# Side-chain requirements of a nanobody against a Brevundimonas NTF2 family protein

A binder for this site on a nuclear transport factor 2 (NTF2) family protein from Brevundimonas faces a mixed chemical problem. It must cover strands rich in aliphatic and aromatic side chains while offering hydrogen bonds to polar groups on the neighbouring helices. All structures described here were computer models, and the effects on binding were predicted from them, not measured.

Target sequence: MIAAALISALTVCEPGAVARTAAEAVDAFMAAYNARDLAAAEAVISPGARIGLGAGLQMTGADLIGNYRTHIFLTEPAYVMRPLQQLAVGDTVAQTEAFTGGPQGTFTGLTVYRVKDGCIVEMSVNT

Starting nanobody: QVQLVESGGGLVQAGGSLRLSCAASGSTSSIYLMGWYRQAPGKERELVAAILIGGRIKYADSVKGRFTISRDNAKNTVYLQMNSLKPEDTAVYYCNFGKALNPKLPRFGIDYWGKGTPVTVSS

Residues are numbered sequentially along each chain, not by an antibody scheme. Initially, the binder's CDR3 laid Leu101, Leu105 and Phe108 against the strands, while its Tyr32, Tyr37, Asn96 and Asp111 hydrogen-bonded to the helical region. Each mutant was made from the template, meaning the best design up to that point.

1. D111E, in CDR3, was predicted to be neutral, and the template was kept. The longer glutamate preserved hydrogen bonds to target Asn67 and Thr70 but exchanged the bond to His71 for packing against Thr70. Either acid apparently suited this polar patch.

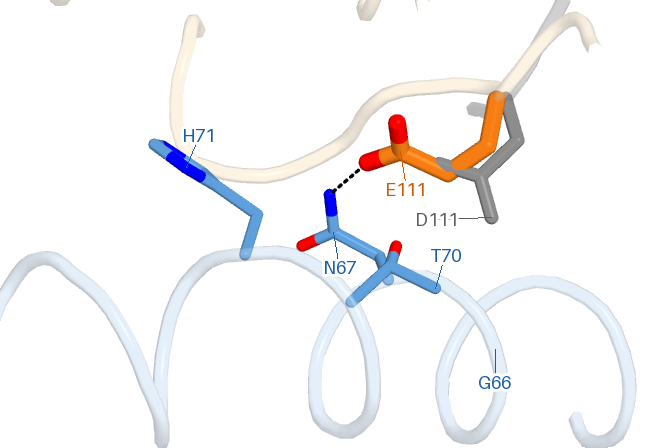
D111E beside target Asn67, Thr70 and His71, with the old side chain in gray, the new in orange and target residues in blue. Each close-up shows one of several predicted models, with close polar atoms joined by dashes; only those that persist from model to model count as bonds in the text.

2. The CDR3 pair N96H and L105Q came out behind in the prediction. Histidine rested against target His71 without the asparagine's hydrogen bond, while glutamine traded target Leu53 for Phe99, placing an amide in largely hydrophobic surroundings. Either change could have been responsible.

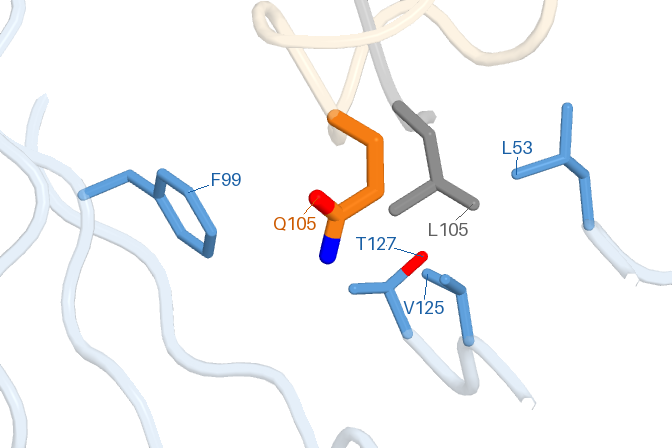
L105Q among target Leu53, Phe99, Val125 and Thr127.

3. Combining L101R and D111W in CDR3 was predicted to be severely damaging. The leucine had contacted target Leu53 and Met59, and the aspartate had bonded to the helix. No reliable binding mode emerged, so a misplaced charge or excess bulk could only be suspected.

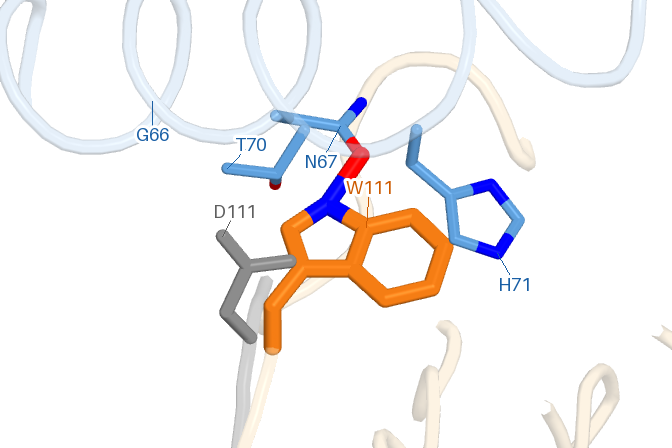
D111W with target Gly66, Asn67, Thr70 and His71.

4. L105Y was predicted to be deleterious. Tyrosine stayed against target Val125 and Thr127, reached Phe107 and bonded to the Thr127 backbone, but lost Leu53. The new interactions apparently did not repay the replacement of a compact aliphatic group.

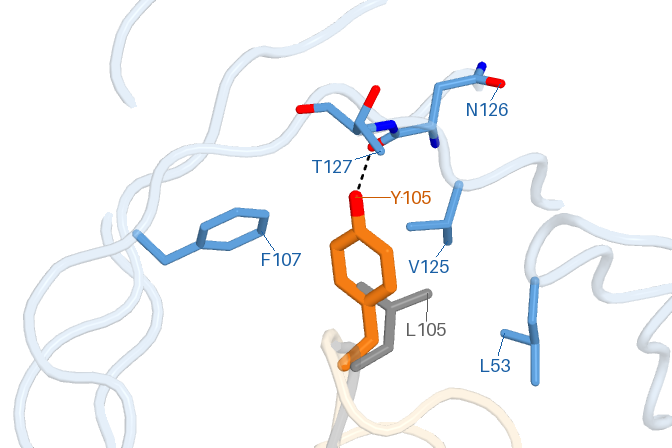
L105Y with target Leu53, Phe107, Val125 and Thr127.

5. With L101N, the mutant fell behind in the prediction. It could not be placed confidently on the target, but a small amide would plausibly cover target Leu53 and Met59 less well than leucine had.

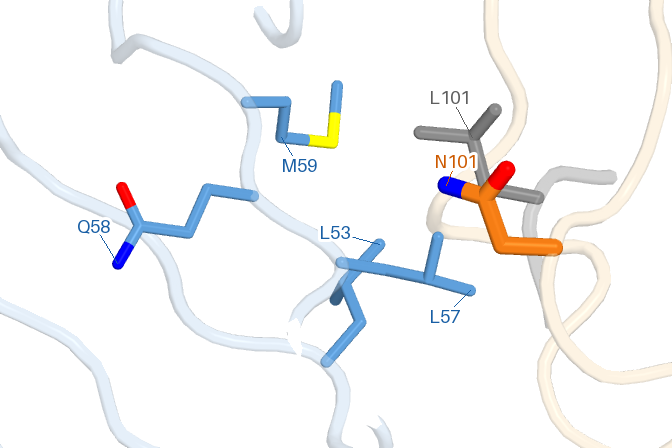
L101N near target Leu53, Leu57, Gln58 and Met59.

6. L105H was predicted to be damaging. The model was too uncertain to assign new contacts, although a polar ring may have been a poor substitute for leucine against target Leu53 and Val125.

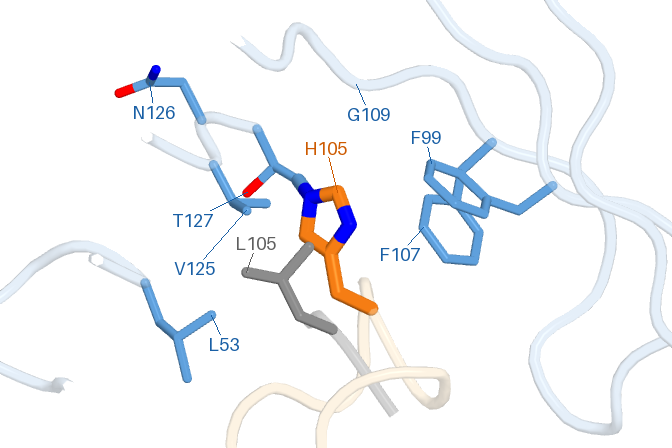
L105H among target Leu53, Phe99, Phe107, Val125 and Thr127.

7. G109S, in CDR3, was predicted to be advantageous and entered the template. Like glycine, serine only grazed the target, but neighbouring binder Ile110 now met target Met59 and Asp63, while binder Tyr32 lost its bond to target Asn67. The benefit may have been indirect, since serine restricts a loop's backbone more than glycine does.

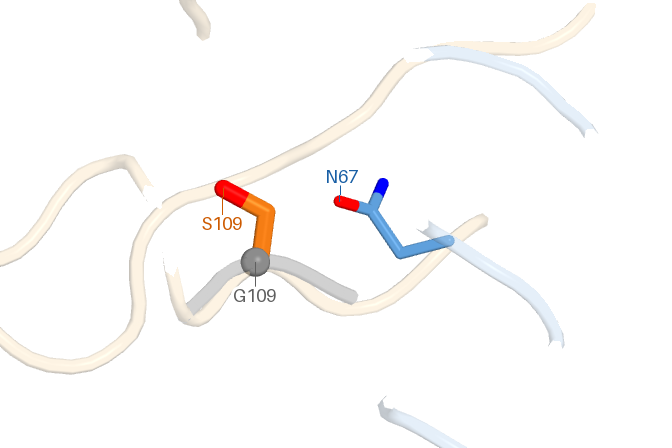
G109S beside target Asn67.

8. A mutant joining L52I in CDR2 with P103A and R107Q in CDR3 came out ahead in the prediction and became the template. Glutamine kept the arginine's contacts with target Tyr79 and Phe99, added Tyr33 and Met81, and hydrogen-bonded to the backbone of Val80 and Thr100. Binder Ile52 retained target Thr75 but not Glu76, and binder Ala103 lacked the earlier backbone bond to target Gln104. A neutral amide satisfying backbone groups offered a plausible explanation, though no mutation was tested alone.

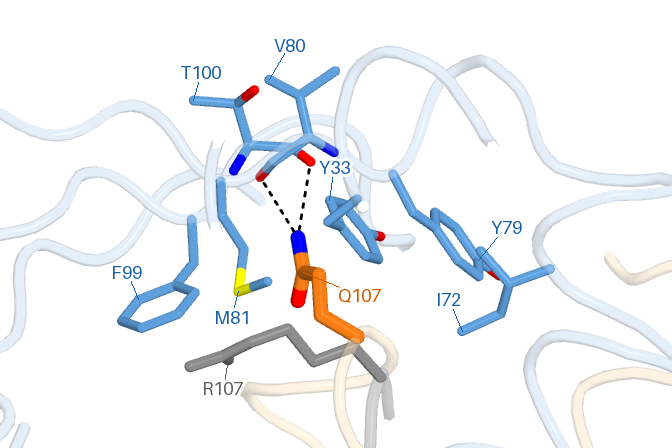
R107Q with target Tyr33, Tyr79, Val80, Met81, Phe99 and Thr100.

9. L33I in CDR1, together with L105I, was predicted to be beneficial, and both were carried forward. Each isoleucine kept the leucine's target partners: His71 and Thr75 for the former, and Phe99, Val125 and Thr127 for the latter. Binder Phe108 additionally reached target Met123. Branching nearer the backbone may have refined the fit at either position.

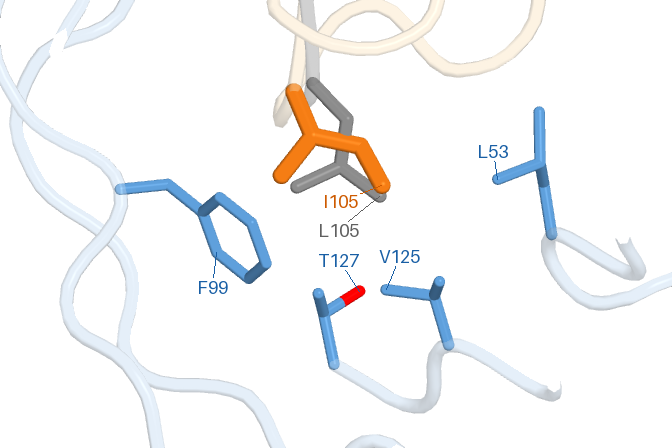
L105I among target Leu53, Phe99, Val125 and Thr127.

10. S109R with D111P fell far behind in the prediction. No trustworthy complex was obtained. Proline could not have reproduced the aspartate's hydrogen bonds to target Asn67, Thr70 and His71, and arginine may have crowded the same helix.

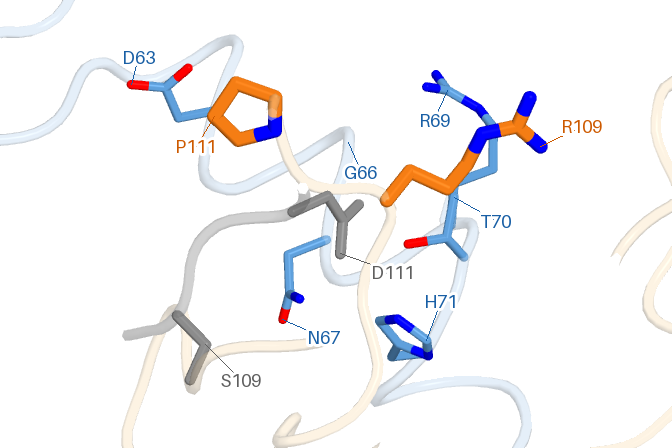
S109R and D111P laid onto the earlier design's pose, near target Asp63, Asn67, Thr70 and His71.

11. I105F was predicted to be deleterious. The ring kept the isoleucine's partners and added target Phe107, but binder Pro106 lost target Gly102 and binder Phe108 lost target Met123. Taken with the tyrosine and histidine mutants, this suggested that rings fitted poorly here regardless of polarity.

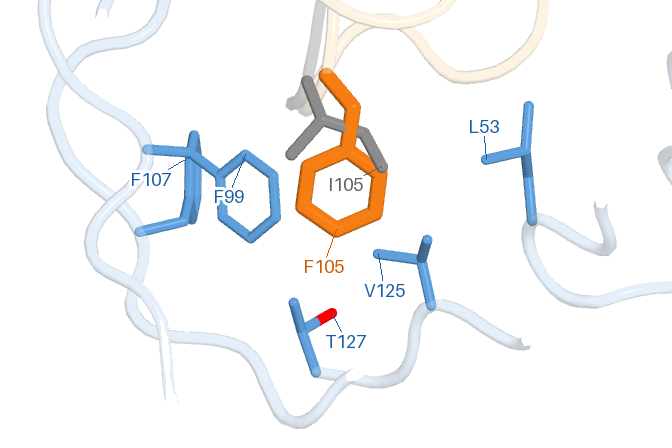
I105F with target Leu53, Phe99, Phe107, Val125 and Thr127.

12. For F108V, the predicted effect was strongly damaging. Phenylalanine had lain among target Ile51, Leu53, Leu64, Met81, Phe99, Met123 and Val125, whereas valine reached only Leu53 and Met59. The smaller side chain probably left much of this hydrophobic pocket empty.

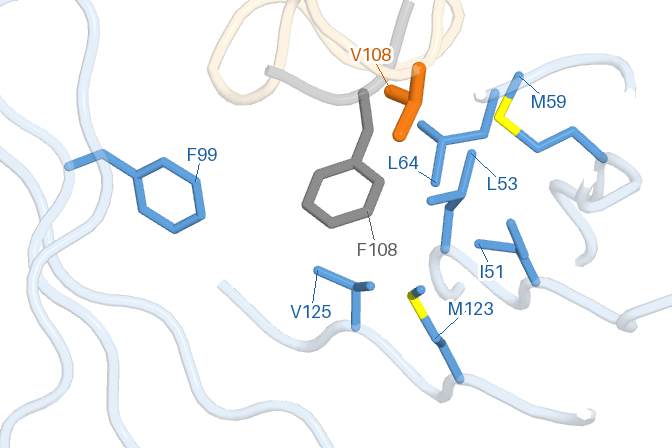
F108V among target Ile51, Leu53, Met59, Leu64, Phe99, Met123 and Val125.

13. The CDR3 mutations F97I, N102I and P106L were together predicted to be highly deleterious. Binder position 97 remained marginal to the interface, while Ile102 replaced a hydrogen bond to the backbone of target Leu53 with simple packing. Proline had contacted target Tyr79 and Gly102, but leucine met target Pro103 and bonded through its backbone to Asn67. The loop may have rearranged, although the cost could not be assigned to one mutation.

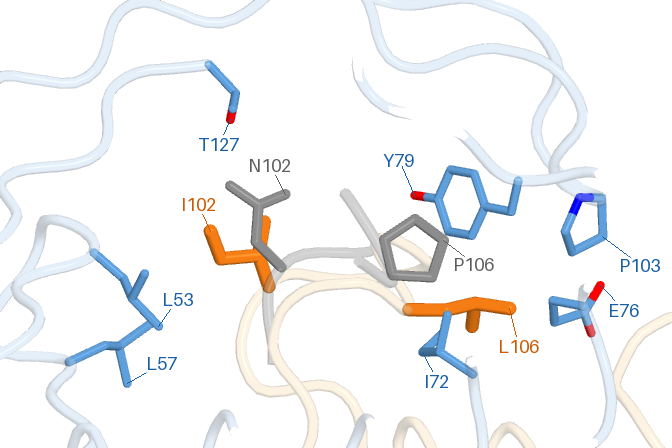
P106L and N102I with target Leu53, Tyr79, Pro103 and Thr127.

14. R56K, in CDR2, came out ahead in the prediction and was retained. Arginine had formed a salt bridge with target Glu76 and bonded to the Thr75 backbone, whereas lysine made no persistent contact. Elsewhere, binder Tyr32, Ile33 and Leu47 gained target Gln104, Tyr79 and Leu74, respectively, while other interactions disappeared. The contacts did not clearly explain the gain.

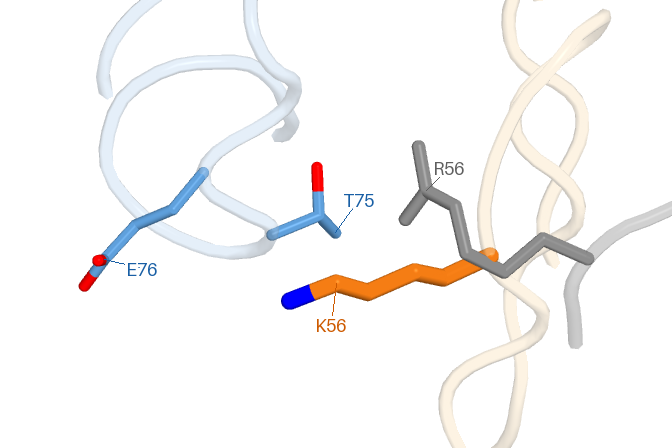
R56K beside target Thr75 and Glu76.

15. The paired reversions Q107R and S109G were predicted to be very damaging. Arginine formed a salt bridge with target Glu97 but gave up hydrogen bonds to Tyr68, Val80 and Thr100, and glycine presumably loosened the loop. The result agreed with the earlier advantage of serine, without isolating the contribution of glutamine.

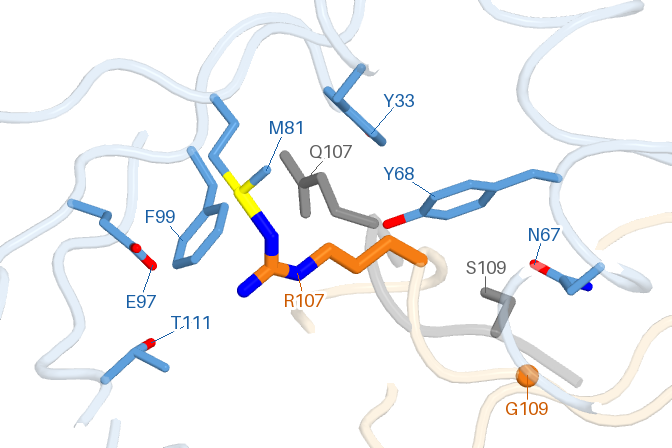
Q107R and S109G with target Tyr33, Asn67, Tyr68, Met81, Glu97 and Phe99.

16. Y32L in CDR1 with I110E in CDR3 came out far behind in the prediction. The mutant's placement was uncertain. Leucine lacked the hydroxyl and ring of a tyrosine that had engaged target Gln104 and Pro103, and glutamate may have been repelled by target Asp63, against which isoleucine had rested.

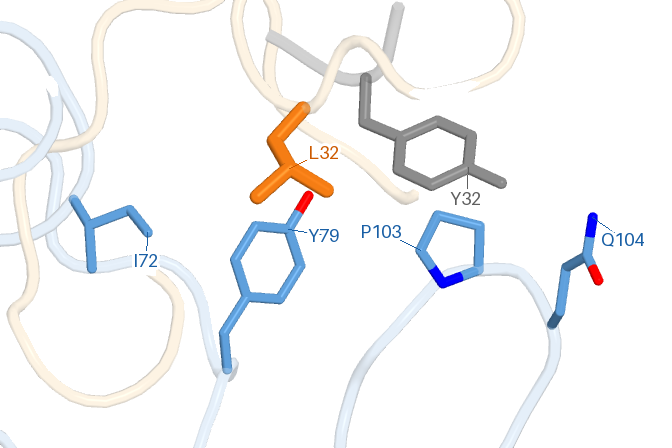
Y32L laid onto the earlier design's pose, near target Ile72, Tyr79, Pro103 and Gln104.

The best design overall was mutant 14, which carried L33I, L52I, R56K, P103A, L105I, R107Q and G109S. It came out far ahead of the starting nanobody in the prediction, and its interface was modelled with confidence.

Final sequence: QVQLVESGGGLVQAGGSLRLSCAASGSTSSIYIMGWYRQAPGKERELVAAIIIGGKIKYADSVKGRFTISRDNAKNTVYLQMNSLKPEDTAVYYCNFGKALNAKIPQFSIDYWGKGTPVTVSS

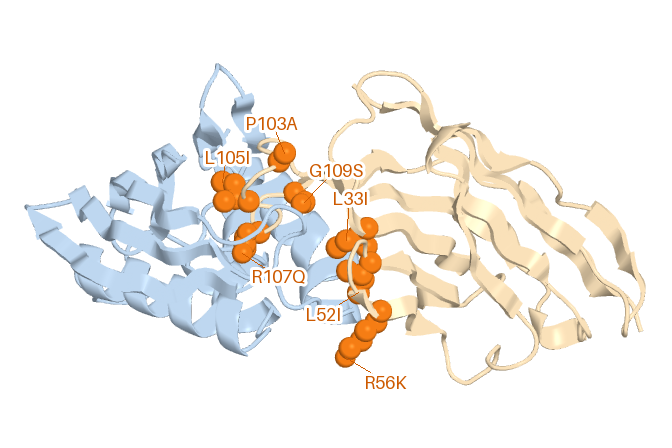
The final complex, with the target in pale blue, the binder in pale orange and side chains that differ from the start as orange spheres.

Against this target, the predictions favored a binder whose CDR3 carried most of the interface. It needed a large hydrophobic anchor, Phe108, supported by aliphatic side chains at positions 101 and 105. The preferred loop also paired Gln107, which bonded to the target backbone, with a small serine at 109, and presented aspartate or glutamate at 111 to target Asn67 and Thr70. Binder Tyr32, Asn96, Asn102, Pro106 and Ile110 seemed worth preserving, although they were changed only in combinations. The changes to avoid were shrinking the anchor, placing a ring at 105 and making 101 polar, and possibly bringing an acid near target Asp63. Salt bridges and extra contacts did not in themselves ensure better predicted binding.